# Substitutions in a minibinder against Fe2+ transport system protein A

Target, Fe2+ transport system protein A from Cyanobacteriota (possibly one domain of it): MFNKRFSVCSSSLNLLKTGEQGVVTRFRSSDETITKKLTAMGMTPGMKITLEQRFPSYIVKSGNMRLAFDELIARSIFVRITDG

Starting binder, 93 residues: MRVEEGKMEIDPKDRKAIRKALRYLRKLAKKYGVDITLRIFVEKDGEDYDVIFEMEIEGEGLSARELQKIGDKMKKLLENKFEEAVEEEYGLN

Structure prediction before any mutation:
């Protein structure tokens, strides 16, 4: 007999609207280069983020940190919305 | 729908229950018009184990908030179906 657990659903960061908040759940695993870049920028699963800007680049805030990236990177970050 | 499984040494009854739940989830994904990636893996819990389901949802023309609502509903339906399937395999209902 076993216990069972279900995690909540998440979707990619590029689908958030400005002002929405969420928690990073994981990165898209198909491109290790992008994952290394995100880690080097200080992005990690479990991080709370707020989307501040979508154009000309995505800007997210987490605590005192701001991170900027293009849509390709944004599509590789999965987020669970929490300001709900 | 994509399903990604890690190596799992689990009871055949649990594996059958998982397969029933996966068939159900595939039908739900078609009904809601969304694409699901589901990851299934096992974590040890003393002498037992937990079966973990992680869901990522995508869909054209839908916002993150809309997809999250759909995904949360699908998650609850999947949880119920999996519990029913486990009870059937073990004769507990």
């Amino acid at each position: 007999m076993f216990n069972k657990r279900f995690s909540v659903c998440s979707s990619s960061l590029n689908l958030l609207k400005t002002g929405e908040q969420g928690v990073v759940t994981r990165f898209r695993s198909s491109d290790e280069t992008i994952t290394k870049k995100l880690t080097a920028m200080g992005m990690t699963p479990g991080m709370k983020i707020t989307l501040e800007q979508r154009f000309p680049s995505y800007i997210v805030k987490s605590g005192n940190m701001r991170l900027a990236f293009d849509e390709l990177i944004a599509r590789s970050i999965f987020v669970r919305i929490t300001d709900g | 729908m994509r399903v990604e499984e890690g190596k799992m040494e689990i009871d055949p009854k649990d594996r059958k229950a998982i397969r029933k739940a996966l068939r159900y989830l595939r039908k739900l994904a078609k009904k809601y018009g969304v694409d699901i990636t589901l990851r299934i893996f096992v974590e040890k819990d003393g002498e037992d184990y937990d079966v973990i389901f992680e869901m990522e949802i995508e869909g054209e023309g839908l916002s993150a908030r809309e997809l999250q609502k759909i995904g949360d509903k699908m998650k609850k339906l999947l949880e119920n179906k999996f519990e029913e399937a486990v009870e059937e395999e073990y004769g507990l209902n």

All structures and binding effects described here were predicted by computation, and none is an experimental finding.

In the starting complex, binder strand 3 paired through backbone hydrogen bonds with the target's N-terminal segment, between N3 and S10. At one end, target F2 lay among binder D14, Y49, V51, F82 and V86. At the other, binder E56 and E58 formed salt bridges with target R26 and R28. Binder helix 2 covered target F6, L15, L16 and I81 and made salt bridges with target E20, R80 and D83.

Each design was made from the incumbent, the best binder up to that point, and compared with it. Substitutions were carried forward only where a design became the new incumbent.

## The ends of the interface and the paired strand

Design 1 combined D14Y/L62W. Binder D14, in helix 1, had rested against target F2, while the loop residue L62 had only grazed target L15. Per the model, binding moved neither up nor down. Y14 still met F2, and W62 remained at the fringe of L15, suggesting that the larger rings buried little useful surface.

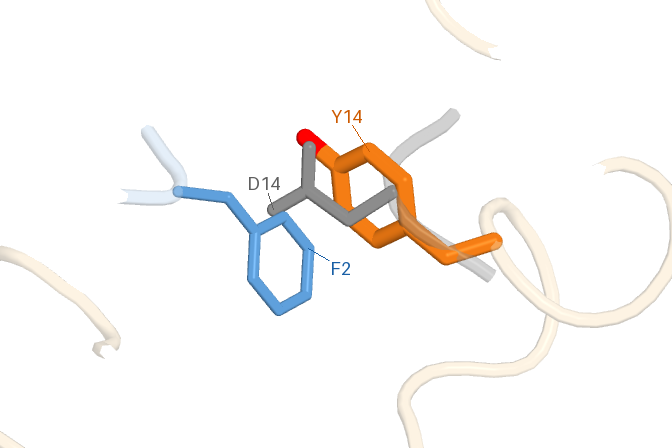
D14Y beside target F2, with the old side chain in gray, the new one in orange and the target in blue. Dashes in these pictures mark polar contacts in a single prediction; the text counts only contacts that most of the models share.

Design 2 made R65M in helix 2, where the arginine had bridged to target E20 and D83 and leaned on I81. Predicted binding stayed put. Methionine kept the I81 contact without either salt bridge, so those charge pairs probably contributed little net energy, as is common where water competes for them.

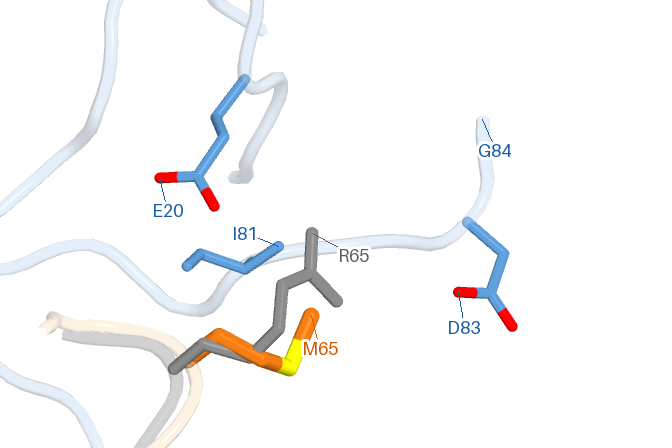
R65M with target E20, I81, D83 and G84.

Design 3 carried D14F/F82K. Both original residues had touched target F2, and F82, in helix 2, had also met target K4. The predicted effect was a far looser hold. No reliable bound arrangement emerged, so new contacts could not be assigned. Since an aromatic residue at position 14 had been tolerated in design 1, the charged lysine beside F2 was the likelier cause, though it was not tested alone.

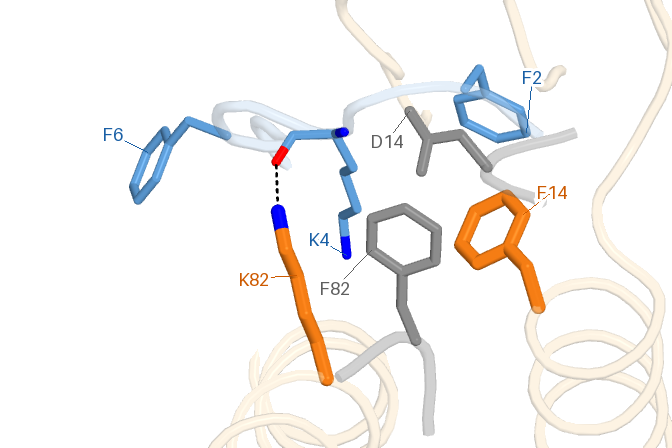
D14F/F82K with target F2, K4 and F6.

Design 4 introduced I52S/E54A in strand 3. I52 had lain against target R5, and E54 had brushed target S7 and R26. With this pair, modelled binding held steady. S52 now met target F6, and A54 lay at the edge of V8. Binder V51 lost its backbone bonds to target N3 and R5, while binder F53 gained bonds to F6 and V8. The strand pairing had apparently slipped by one residue at no net cost.

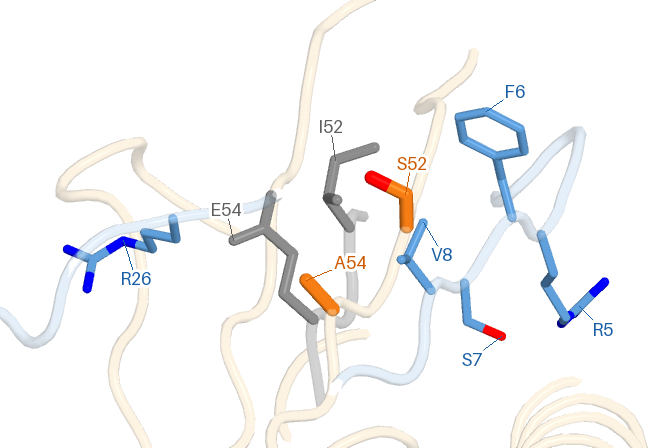
I52S/E54A with target R5, F6, S7, V8 and R26.

Design 5 paired L38I/L62K. L38, in strand 2, had made no persistent contact with the target, and L62 had just reached target L15. Relative to the incumbent, computed binding was essentially unmoved. Neither new side chain engaged the target consistently, which fitted a minor role for both positions at the interface.

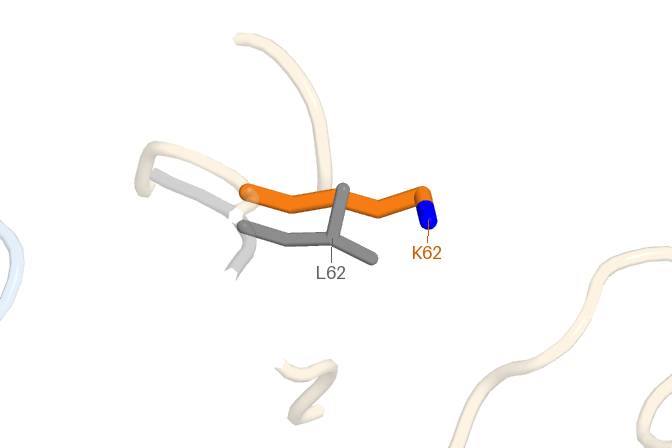
L62K, with no target residue near enough to be drawn.

Design 6 made F82S, replacing the ring that had lain against target F2 and K4. Predicted binding went down sharply. The model could no longer place the binder with confidence. This single substitution showed the sensitivity of position 82, where a bulky nonpolar side chain probably helped enclose F2 and may also have supported the binder's fold.

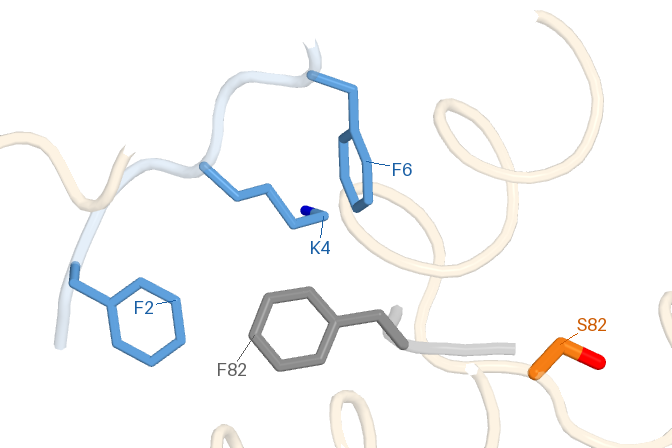
F82S laid onto the incumbent's pose, with target F2, K4 and F6.

## Helix 2 and the target's N-terminal segment

Design 7 carried I52S/Q68N. I52 had contacted target R5, while Q68, in helix 2, had lain across target R80 and I81 and hydrogen-bonded to the I81 backbone. The modelled hold on the target was looser. N68, shorter by one methylene, retained only the R80 contact, and S52 scarcely reached R5. The earlier tolerance of I52S pointed toward Q68N, but the strand pairing had shifted in that design, leaving the attribution uncertain.

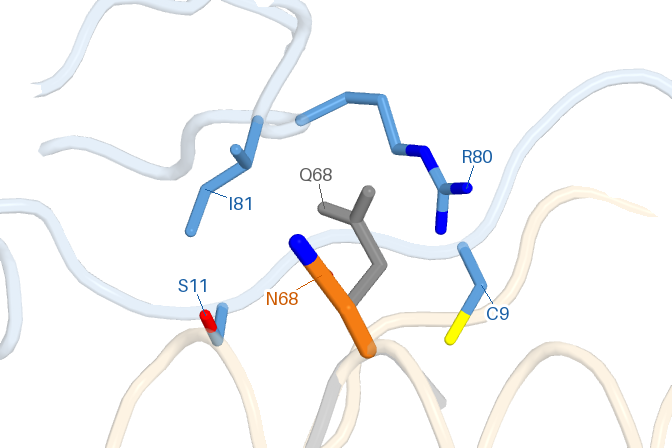
Q68N with target C9, S11, R80 and I81.

Design 8 made Y90F in helix 2, removing the hydroxyl from a ring that had touched target M1. With Y90F, predicted binding held steady. The phenylalanine met target F2 instead, while binder D14 lost its contact there, plausibly an even exchange.

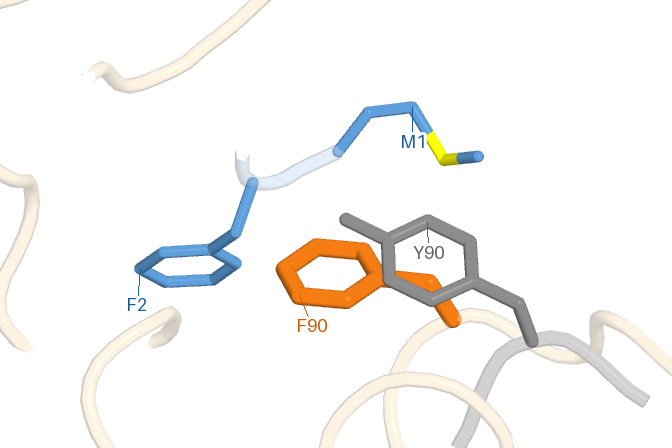
Y90F with target M1 and F2.

Design 9 combined M55H/Y90F. M55, in strand 3, had sat against target C9 and shared a backbone hydrogen bond with S10, and Y90 had touched target M1. Per the model, binding moved downward. H55 kept both interactions, F90 had no lasting target contact, and binder R65 lost its bridge to target D83. Because Y90F alone had been neutral, M55H was the likely cause. The contacts explained little, but a polar imidazole may have suited the surface around C9 less well than methionine.

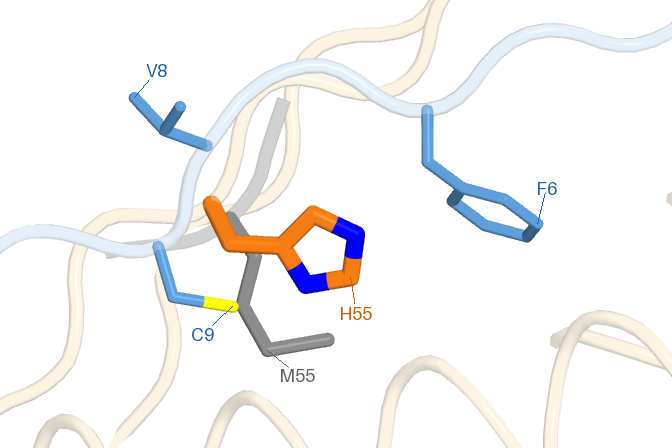
M55H with target F6, V8 and C9.

Design 10 reversed a charge in strand 3 with D50R, where the aspartate had made only glancing contact with target N3 and R5. Computed binding stayed about where it was. R50 lay along target K4 and F6, and the backbone pairing rearranged much as in design 4. Any benefit of the added packing may have been offset by placing an arginine beside an already basic segment.

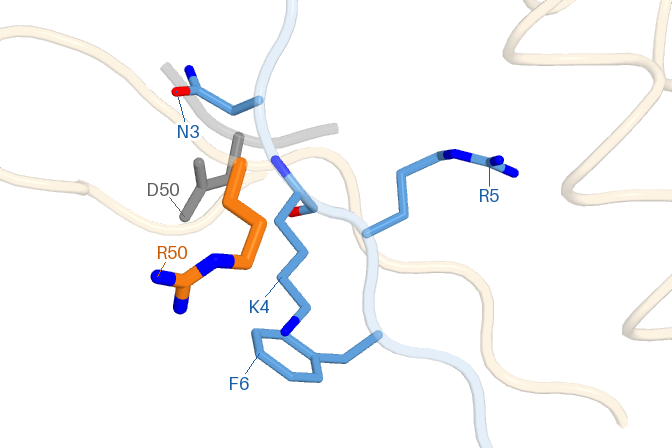
D50R with target N3, K4, R5 and F6.

Design 11 made I18M in helix 1, at a position that had lacked any consistent target contact. The predicted hold was tighter, and this design became the incumbent. M18 reached target F2, presumably because the longer, unbranched side chain could extend toward the ring. Binder D14, D48 and D50 gained contacts with target M1, N3 and K4, respectively, while binder V51 lost its original backbone bonds. Similar strand rearrangements had been neutral before, so better packing around the target's N terminus was the more plausible explanation.

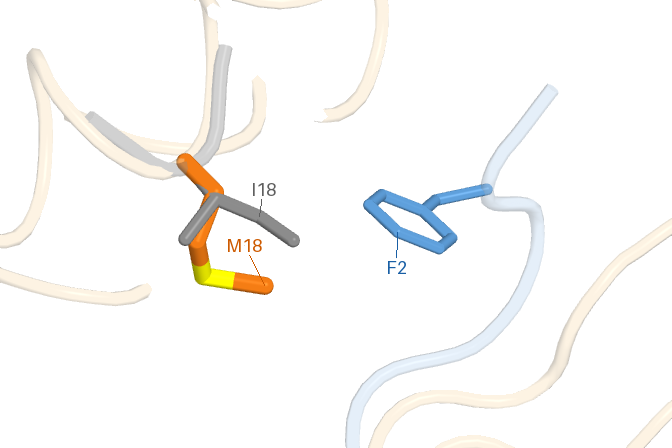
I18M beside target F2.

Design 12 added K75L in helix 2. In the incumbent, the lysine had rested on target S7 with its positive charge close to target R80. With K75L, modelled binding improved, and I18M/K75L became the incumbent. L75 spread across target S7, V8 and C9. The substitution probably both relieved charge repulsion and supplied nonpolar cover for the paired strand.

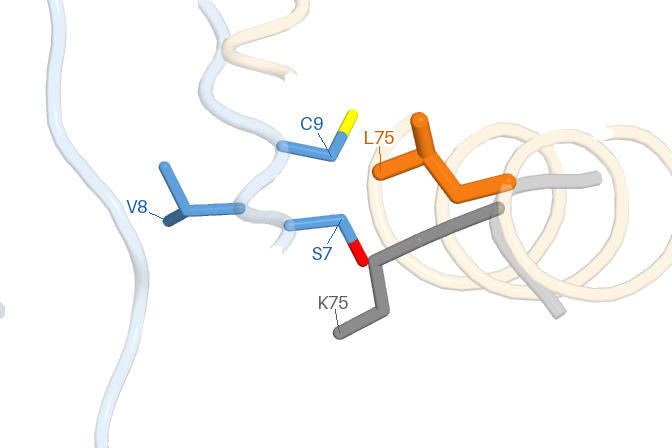
K75L with target S7, V8 and C9.

Design 13 made M74L at the neighbouring helix position, which had not steadily touched the target. Predicted binding moved neither up nor down. Leucine likewise stayed out of the interface, as might be expected of a conservative exchange away from the contact surface.

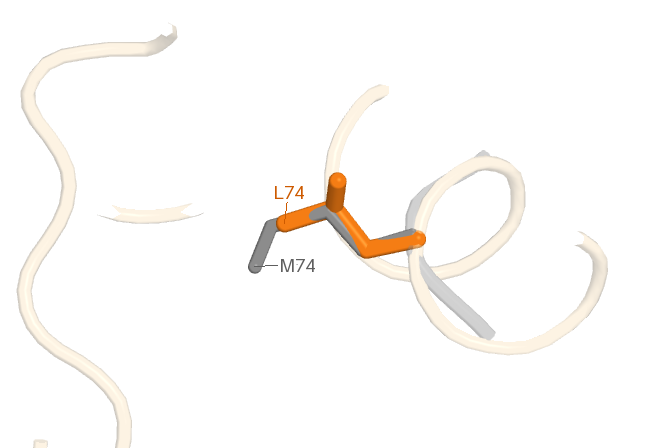
M74L, with no target residue within drawing range.

## The surfaces flanking the paired strand

Design 14 introduced L67A in helix 2, where the leucine had abutted target S11. Computed binding went down. Alanine hardly reached S11, suggesting that the leucine's bulk had filled useful space between the helix and the end of the target strand.

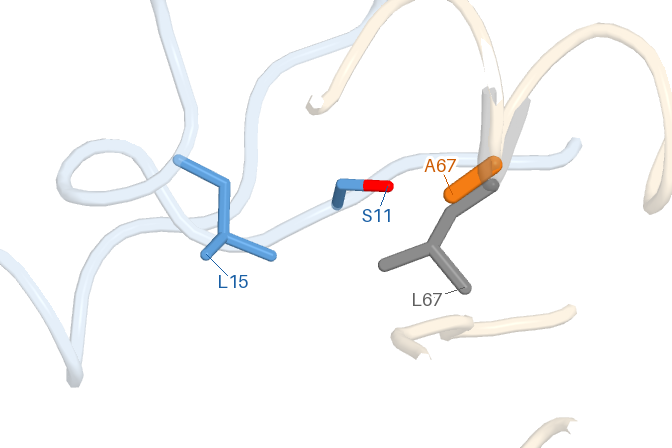
L67A with target S11 and L15.

Design 15 shortened two side chains with E58D/Q68N. E58, in strand 3, had formed a salt bridge with target R28, and Q68 had engaged target R80 and I81. The predicted effect was a looser hold. D58 lost the bridge and only skimmed target L15. N68 gave up R80, but this time kept the I81 interactions and added a hydrogen bond to target S11. Either substitution could have been responsible, although both designs containing Q68N had fared worse.

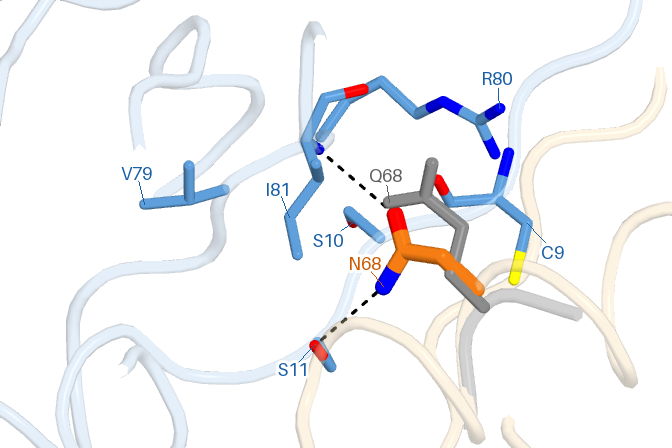
Q68N with target C9, S10, S11, V79, R80 and I81.

Design 16 made V42A in strand 2, where the valine had touched target F2 in the incumbent. With V42A, modelled binding held steady. Alanine no longer reached the ring, implying that this part of the pocket around F2 was dispensable.

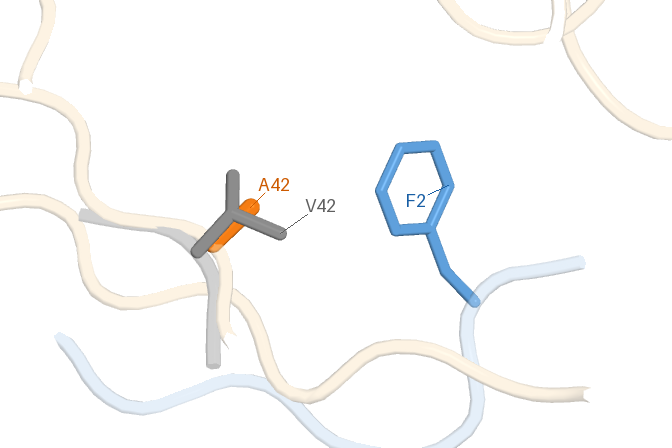
V42A beside target F2.

Design 17 made E58K, reversing the charge that had paired with target R28. Per the model, binding moved steeply downward. K58 found no stable partner on the target, and binder L67 lost its contact with target S11. Replacing attraction with repulsion near R28 probably explained why the penalty was larger than in the design containing E58D, which had kept the negative charge.

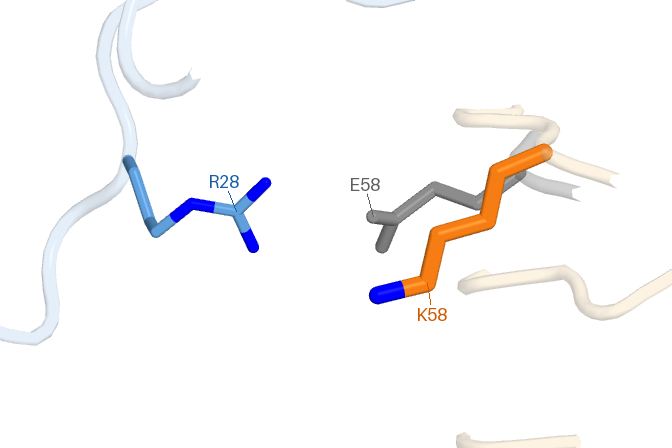
E58K beside target R28.

Design 18 introduced G71S in helix 2, where the glycine had lain just within reach of target C9. Predicted binding fell substantially. S71 pressed against C9, but binder E54, I57 and L67 lost their contacts with target V8, C9 and S11, respectively. Even a small side chain appeared to wedge apart surfaces that glycine had allowed to meet.

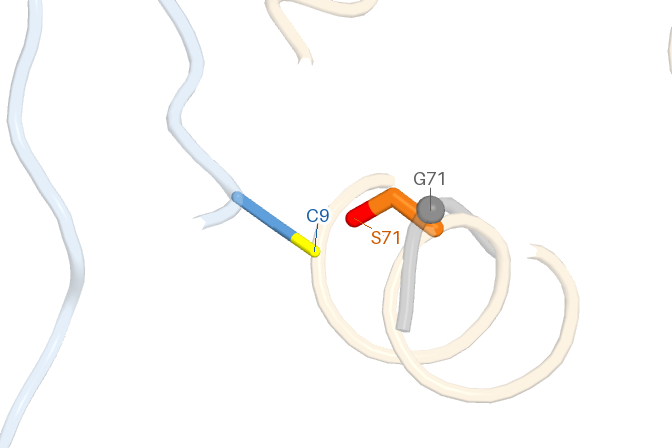
G71S beside target C9.

Design 19 combined V51L/F82L, in strand 3 and helix 2. Both original side chains had contacted target F2, and the V51 backbone had paired with target K4 and F6 in the incumbent. The computed hold was tighter, and both substitutions were kept. L51 preserved those interactions and added packing against target R5, while L82 remained on F2. The contact between binder M18 and F2, which had been intermittent across designs, was present again. The leucines may have fitted together better around the ring, but their contributions were not separated. Unlike lysine or serine, leucine kept position 82 bulky and nonpolar.

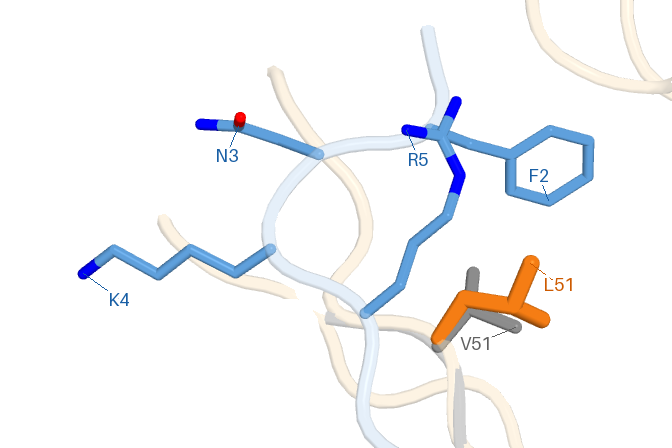
V51L with target F2, N3, K4 and R5.

## The interface as a whole

The best design carried I18M/V51L/K75L/F82L. Its predicted binding was far better than that of the starting binder, and its interface was modelled with confidence.

Final binder: MRVEEGKMEIDPKDRKAMRKALRYLRKLAKKYGVDITLRIFVEKDGEDYDLIFEMEIEGEGLSARELQKIGDKMLKLLENKLEEAVEEEYGLN

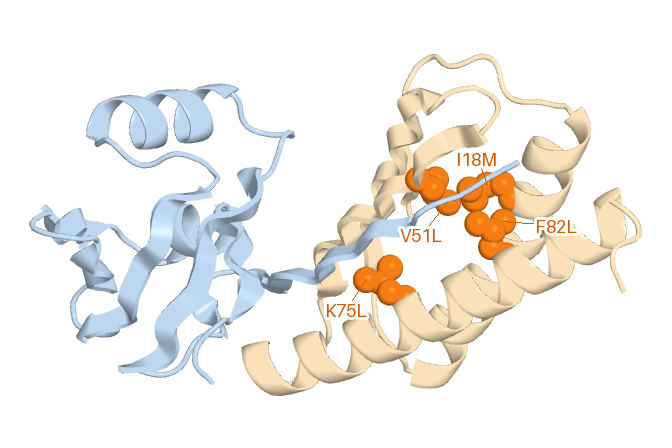
The final complex, with the target in pale blue, the binder in pale orange and the side chains that differ from the start as orange spheres.

The predictions favored a binder that paired a strand with the target's N-terminal segment and covered it with nonpolar side chains. Around target F2, they favored methionine at binder position 18 and leucines at 51 and 82, tested as a pair. Along target S7 to S11, they favored leucine at binder positions 75 and 67, probably methionine at 55, and glycine at 71 to let the helix approach closely. Among polar residues, they favored glutamate at 58 opposite target R28 and, less certainly, glutamine at 68 against target R80 and I81.

The changes to avoid, according to the model, were a positive charge at binder position 58 or 75 near the target's arginines, a small polar or probably a charged residue at 82, loss of bulk at 67, and added bulk at 71. Binder positions 14, 38, 42, 50, 52, 54, 62, 65, 74 and 90 each accepted at least one substitution with little predicted effect.